User: The target is a DUF447 domain-containing protein from Planctomycetota: MLSRMPQMILEGLVTTCGKSDTMHVAAMGPQVLEQAIHSGVIESLVLRPFASSQTARNLARVPAGVFHLSDDVLLLAQIVTATLASPPACQPATLVPGWVLENVCHSYEFTIESVDTSLPRTRLLARVVAEHEGRPFIGFNRARHAVVEGSILVTRLHILGVDEVAHRLQELFELVEKTGGSREHEAFALLKARVAQSASCSRGE

The starting nanobody is: DVQLQASGGGSVQAGGSLRLSCVASQNINSFNFMGWYRQVPGSQRERVALIYKDDTFYAGSVEGRFTISRDNAKNSIYLQMNNLKPEDSAVYYCRAFSKRNYWGQGTQVTVSS

In silico complex, binder last:
């Protein structure tokens, strides 16, 4: 039913429970009803993690987590490139097992209500059970959007290939150059380095 | 509808122990999560401990001192609280969740220094 209504994708970060109550953080772009975004009342999310991902394994074991809206694209880039030196600052979630990241714009605690395996990608219908306001979202910035797009490309290196992703990153760099601050430049550099690292490893194996 | 009956609160000196009990009106295997929360007046409810299947989850402030457990035969969960501190004083609530939240009535825990 929800999949037949107009939907948008919100890009953000999801935290899930690992073994021994450890926090796992991953990039996630859940589908959200367009009317929910317009009204500002988000009650459900449709998650589509890759079946082999740690996020999918964590949600299968403990069907709960927290989805975050954030404009911190450096953190996003650090997560997708696996270059984060220590876990990001967080607090325990209020209603679900899990963790709410600090310094985000908004967060949604959720539980998995149902799993739909009838499509090529598994779909997890999540019900929002709590939410938390954070710091204000300041507005659009083209460099931040370039980092978001570049992060998505990096997560798809094995699908798109190194040459395609490197080409796409080069096209996006103009936006970072023209409109980015130091954090956006650092984030984009991490993405470029990750692609270069992948090219070296694939030649060695 | 699910009813949860919490008990075992009371007053204790710092360093002491208490055991909270929560009895559910139906089979506790039907819930996704069960656990304990606490609230000090003027604050939000704080997650203390949760249990799901064989996995347990604790707030950092109580890890190593509190233990959540369940007894399926008695439809109950428990919270063993050891080495209690004055900052553990609160009303403790048990919770069960499936498609909606069910909360027990609170039981007061008071720890004197």

How does it sit on the target?

Model: It has no reliably predicted position. Every structure and outcome here reflects a computed view of the interface rather than an experiment. Residues are numbered sequentially along each chain, not by an antibody scheme, and all mutations are in the nanobody.

User: The first round puts leucine in place of Asn32 in CDR1 and lysine in place of Tyr58 in CDR2. What happens?

Model: Predicted affinity increases greatly, and this becomes the baseline. The nanobody now has a defined pose, with Leu32 against target Thr111 and Lys58 grazing target Asp21. Leucine may suit threonine's methyl group, but either mutation could be responsible.

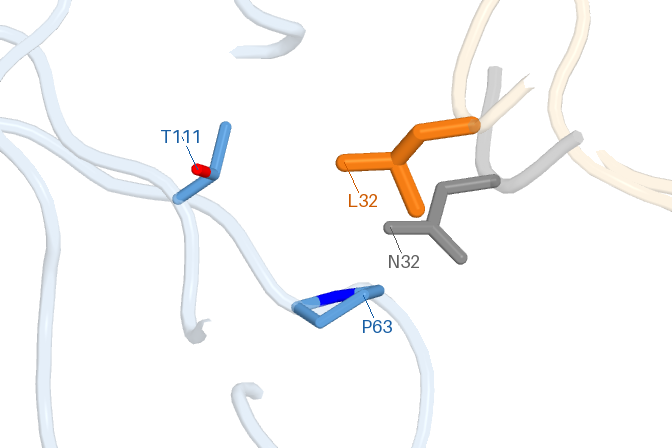
Leucine (orange) in place of Asn32 (gray), with target Pro63 and Thr111 (blue). Only one of the repeated predictions is pictured each time, with dashes for its possible hydrogen bonds; the text follows the consensus of the predictions, so the two can differ.

User: What about leucine in place of Phe57 and tyrosine in place of Phe97?

Model: Phe57 in CDR2 lies against target Cys17, Val62 and Pro97, while Phe97 in CDR3 meets target Val129. The pair is predicted to weaken binding sharply, and no dependable pose remains. Leucine may cover that nonpolar patch less well than a ring.

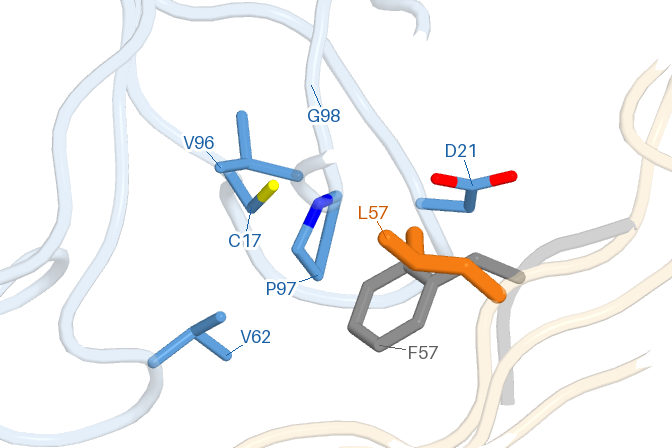
Leucine in place of Phe57, overlaid on the baseline pose, with target Cys17, Asp21, Val62 and Pro97.

User: And leucine in place of Phe57 with arginine in place of Phe97, altering those same contacts?

Model: Predicted affinity again decreases steeply, with the placement uncertain. Suspicion falls on the shared Leu57, though it is never tried alone.

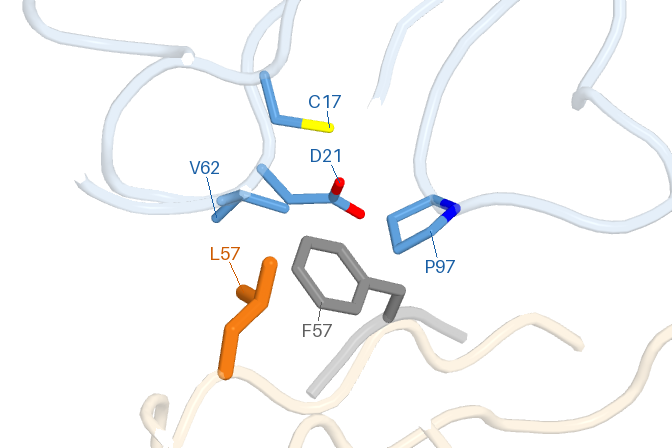
Leucine in place of Phe57, superimposed on the baseline pose, near target Cys17, Val62 and Pro97.

User: How about tryptophan in place of Phe33 and proline in place of Asp55?

Model: Phe33 in CDR1 rests on target Ala64 and Pro97, and Asp55 in CDR2 forms a salt bridge with target Arg61. These mutations are predicted to weaken binding greatly. The pose shifts: Trp33 touches target Pro63, Ala64, Val96, Pro97 and Thr111, hydrogen-bonding to the last, while Pro55 has no stable partner. The broader ring contact probably cannot offset the shift or the lost charge pair.

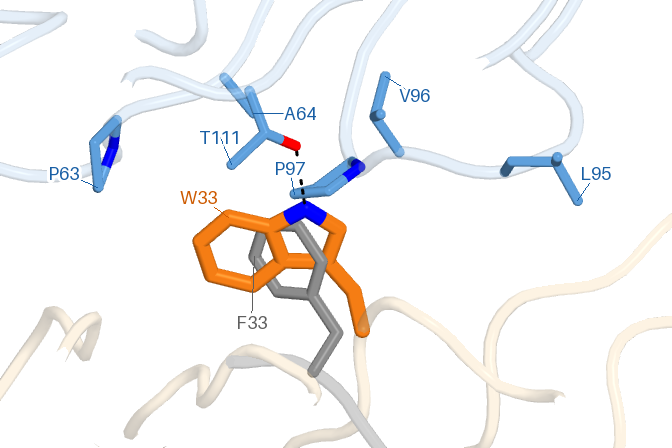
Tryptophan in place of Phe33, with target Pro63, Ala64, Val96, Pro97 and Thr111.

User: In CDR3, what does phenylalanine in place of both Arg95 and Asn101 do?

Model: Arg95 lies along target Leu95 and hydrogen-bonds to its backbone; Asn101 only brushes that leucine. Predicted affinity decreases markedly, and no clear pose emerges. Phenylalanine cannot supply arginine's hydrogen bond, which may contribute.

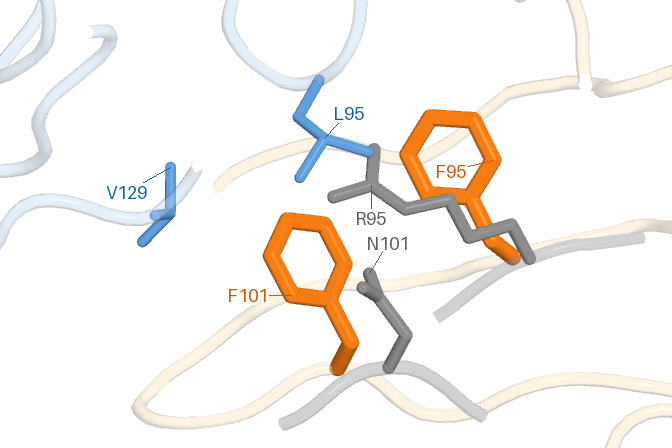
Phenylalanine in place of both Arg95 and Asn101, with target Leu95 and Val129.

User: And tryptophan in place of Arg95 alone, at that same target leucine?

Model: It is predicted to weaken binding severely. Trp95 still touches target Leu95, but the backbone hydrogen bond disappears, as does the contact between nanobody Leu50 and target Val96. Nonpolar bulk seems a poor substitute for arginine's flexible reach and polar tip.

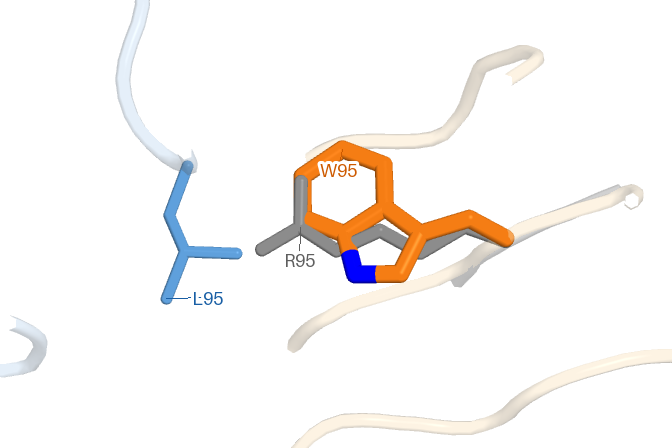
Tryptophan in place of Arg95, beside target Leu95.

User: What follows from asparagine in place of both Leu32 and Asp55?

Model: Leu32 contacts target Thr111, and Asp55 pairs with target Arg61. There is a large decrease in predicted affinity, and the pose becomes unreliable. Removing a nonpolar contact and a charge together plausibly costs two anchors.

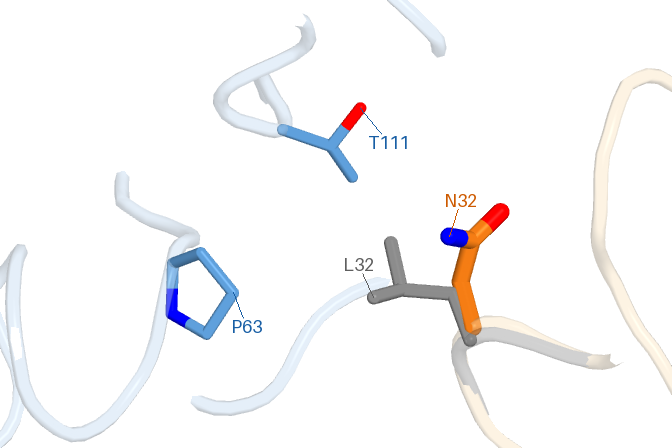
Asparagine in place of Leu32, overlaid on the baseline pose, with target Pro63 and Thr111.

User: Suppose asparagine in place of Asp55 comes with arginine in place of Lys58 instead.

Model: Asp55 holds the salt bridge, while Lys58 just reaches target Asp21. This round is also predicted to weaken binding greatly. Asn55 hydrogen-bonds to target Arg61 and touches target Val62, and Arg58 stays as marginal as lysine. That suggests the negative charge at 55 matters, although it is not isolated.

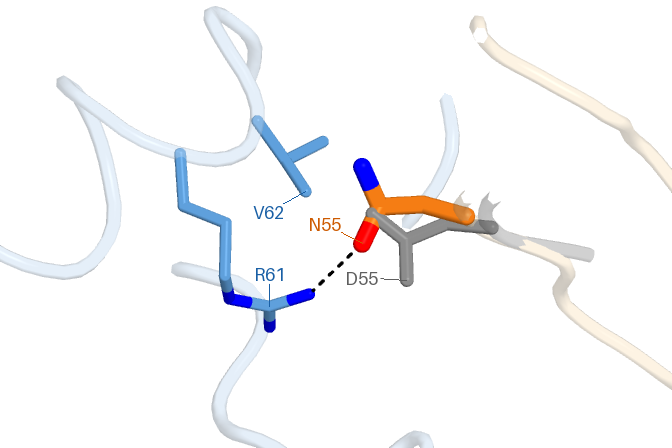
Asparagine in place of Asp55, with target Arg61 and Val62.

User: What about aspartate in place of Tyr52 in CDR2?

Model: Tyr52 leans on target Val62 and Pro63. With aspartate, predicted affinity decreases sharply and the nanobody cannot be placed with confidence. Although target Arg61 is close by, this spot apparently needs a ring's broad surface more than another acid.

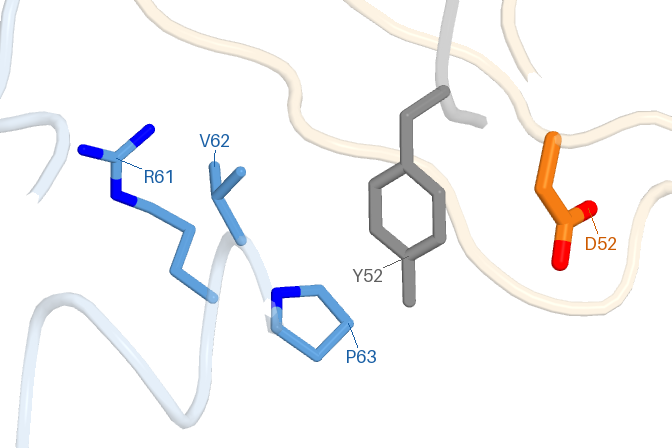
Aspartate in place of Tyr52, with target Arg61, Val62 and Pro63.

User: How do glutamate in place of Leu32 and lysine in place of Phe33 fare?

Model: Leu32 meets target Thr111, and Phe33 covers target Ala64 and Pro97. The mutations are predicted to weaken binding substantially, leaving no trustworthy pose. Burying charges against this mostly nonpolar surface is probably costly.

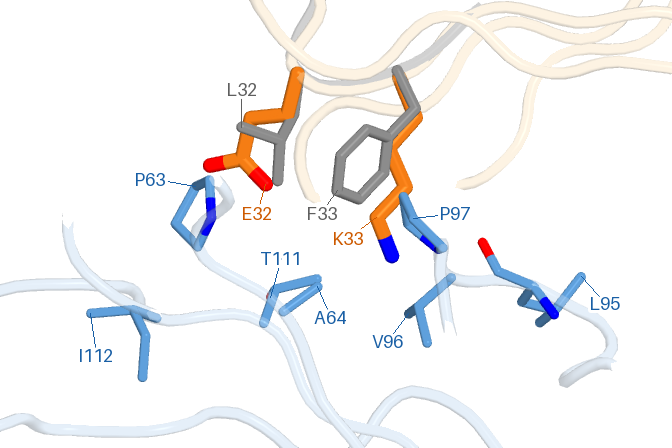
Glutamate in place of Leu32 and lysine in place of Phe33, overlaid on the baseline pose, with target Pro63, Ala64, Pro97 and Thr111.

User: And proline in place of Lys58 with leucine in place of Phe97?

Model: Lys58 skims target Asp21, and Phe97 sits on target Val129. Predicted affinity is essentially unchanged, so the baseline stays. Pro58 makes no lasting contact, and Leu97 lightly touches target Thr111 and Arg127. The backbone of nanobody Ser98 gains a hydrogen bond to that arginine, while Phe57 loses target Cys17. Neither replaced side chain appears essential.

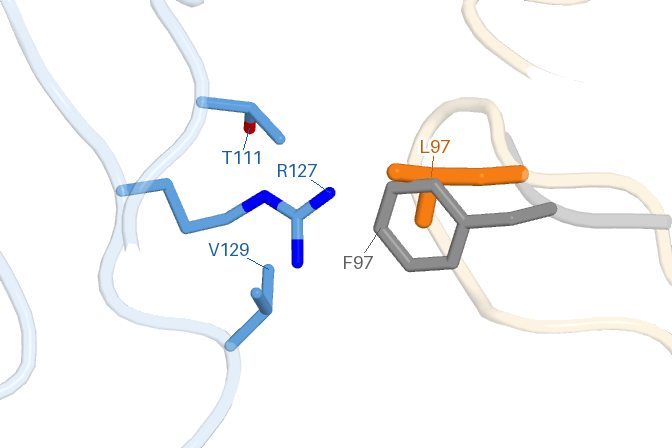
Leucine in place of Phe97, with target Thr111, Arg127 and Val129.

User: What about glutamate in place of Leu50 and tyrosine in place of Phe97?

Model: Leu50 in CDR2 nestles against target Val96 and Pro97, and Phe97 against target Val129. Predicted affinity decreases greatly, without a settled pose. A charge facing valine and proline is a likely cause, though tyrosine may share the blame.

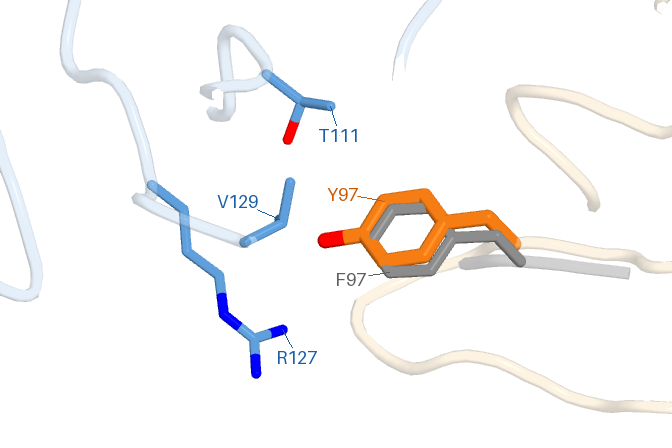
Tyrosine in place of Phe97, with target Thr111, Arg127 and Val129.

User: What does aspartate in place of Phe97 do alone, given the ring's contact with target Val129?

Model: It is predicted to strengthen binding and joins the baseline. Asp97 forms a salt bridge with target Arg127 and a hydrogen bond with target Thr111, which probably outweigh the ring's packing. Elsewhere, Phe33 gains target Val62 and Pro63, and nanobody Tyr37 moves its hydrogen bond from the backbone of target Thr94 to that of Leu95. Phe57 loses target Cys17, and Arg95 loses its packing against target Leu95.

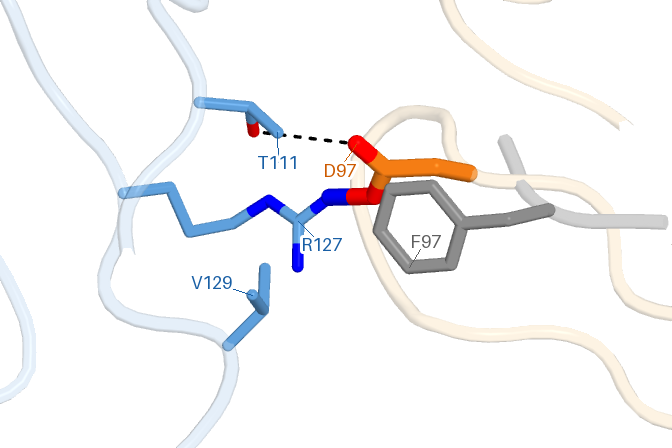
Aspartate in place of Phe97, with target Thr111, Arg127 and Val129.

User: How about isoleucine in place of Leu50 and glycine in place of Arg100?

Model: Leu50 contacts target Val96 and Pro97, while Arg100 in CDR3 grazes target Arg127. Predicted affinity increases, and both mutations are carried forward. The new residues keep the same partners, and Arg95 regains its packing against target Leu95. Hydrogen bonds are lost between nanobody Arg47 and the target Ala93 backbone, and between the nanobody's Ser98 and Lys99 backbones and target Arg127. The contacts do not clearly explain the gain, though removing a positive charge near that arginine may help.

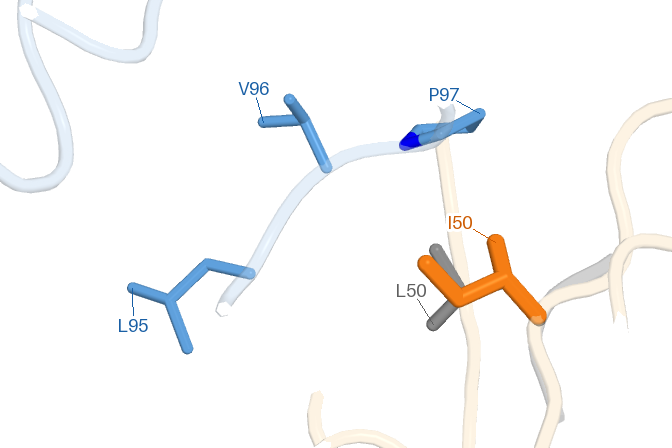
Isoleucine in place of Leu50, with target Leu95, Val96 and Pro97.

User: And methionine in place of Ile50 with tyrosine in place of Gly100?

Model: Ile50 rests on target Val96 and Pro97, and Gly100 brushes target Arg127. The pair is predicted to weaken binding greatly, so the baseline stands. Met50 adds target Leu95, Leu32 picks up target Pro63 and Thr111, and Arg47 recovers its bond to target Ala93. However, Tyr100 finds no steady partner, and Asp97 loses its hydrogen bond to target Thr111. Perhaps the bulkier residue distorts CDR3.

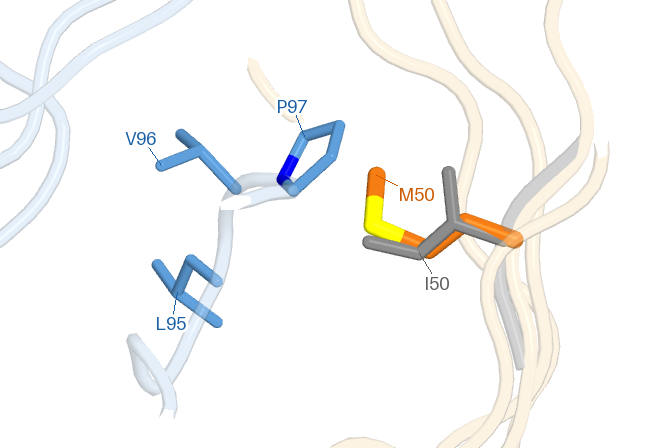
Methionine in place of Ile50, with target Leu95, Val96 and Pro97.

User: Which design comes out best overall?

Model: The one carrying Leu32, Ile50, Lys58, Asp97 and Gly100, which has a confidently modelled interface and far higher predicted affinity than the start: DVQLQASGGGSVQAGGSLRLSCVASQNINSFLFMGWYRQVPGSQRERVAIIYKDDTFKAGSVEGRFTISRDNAKNSIYLQMNNLKPEDSAVYYCRADSKGNYWGQGTQVTVSS

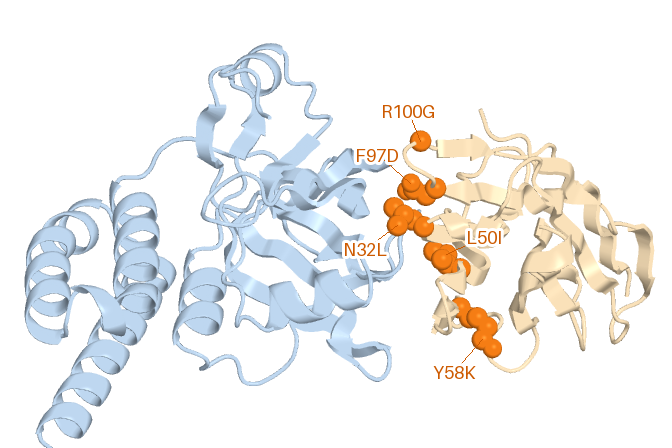
The final complex, with the target pale blue, the nanobody pale orange and its mutated side chains as orange spheres.

User: What does this target want from a binder?

Model: The predictions favor a nonpolar center flanked by acids. Aromatic Phe33, Tyr52 and Phe57 cover the target patch of Val62, Pro63, Ala64 and Pro97, and a branched hydrophobic residue at 50 meets target Val96 and Pro97. Asp55 and Asp97 pair with target Arg61 and Arg127, respectively.

The target's loop also offers backbone hydrogen bonds, at Leu95 to nanobody Tyr37 and Arg95, and at Val96 to nanobody Arg47. Framework Trp103 rests against that same leucine. Leucine at 32 and glycine at 100 are favored more tentatively, since neither is tried alone.

The predictions argue against charges at 33, 50 or 52, neutralizing Asp55, shrinking Phe57 or putting an aromatic ring at 95, though several of these warnings rest on paired mutations. They also discourage adding bulk merely to gain contacts.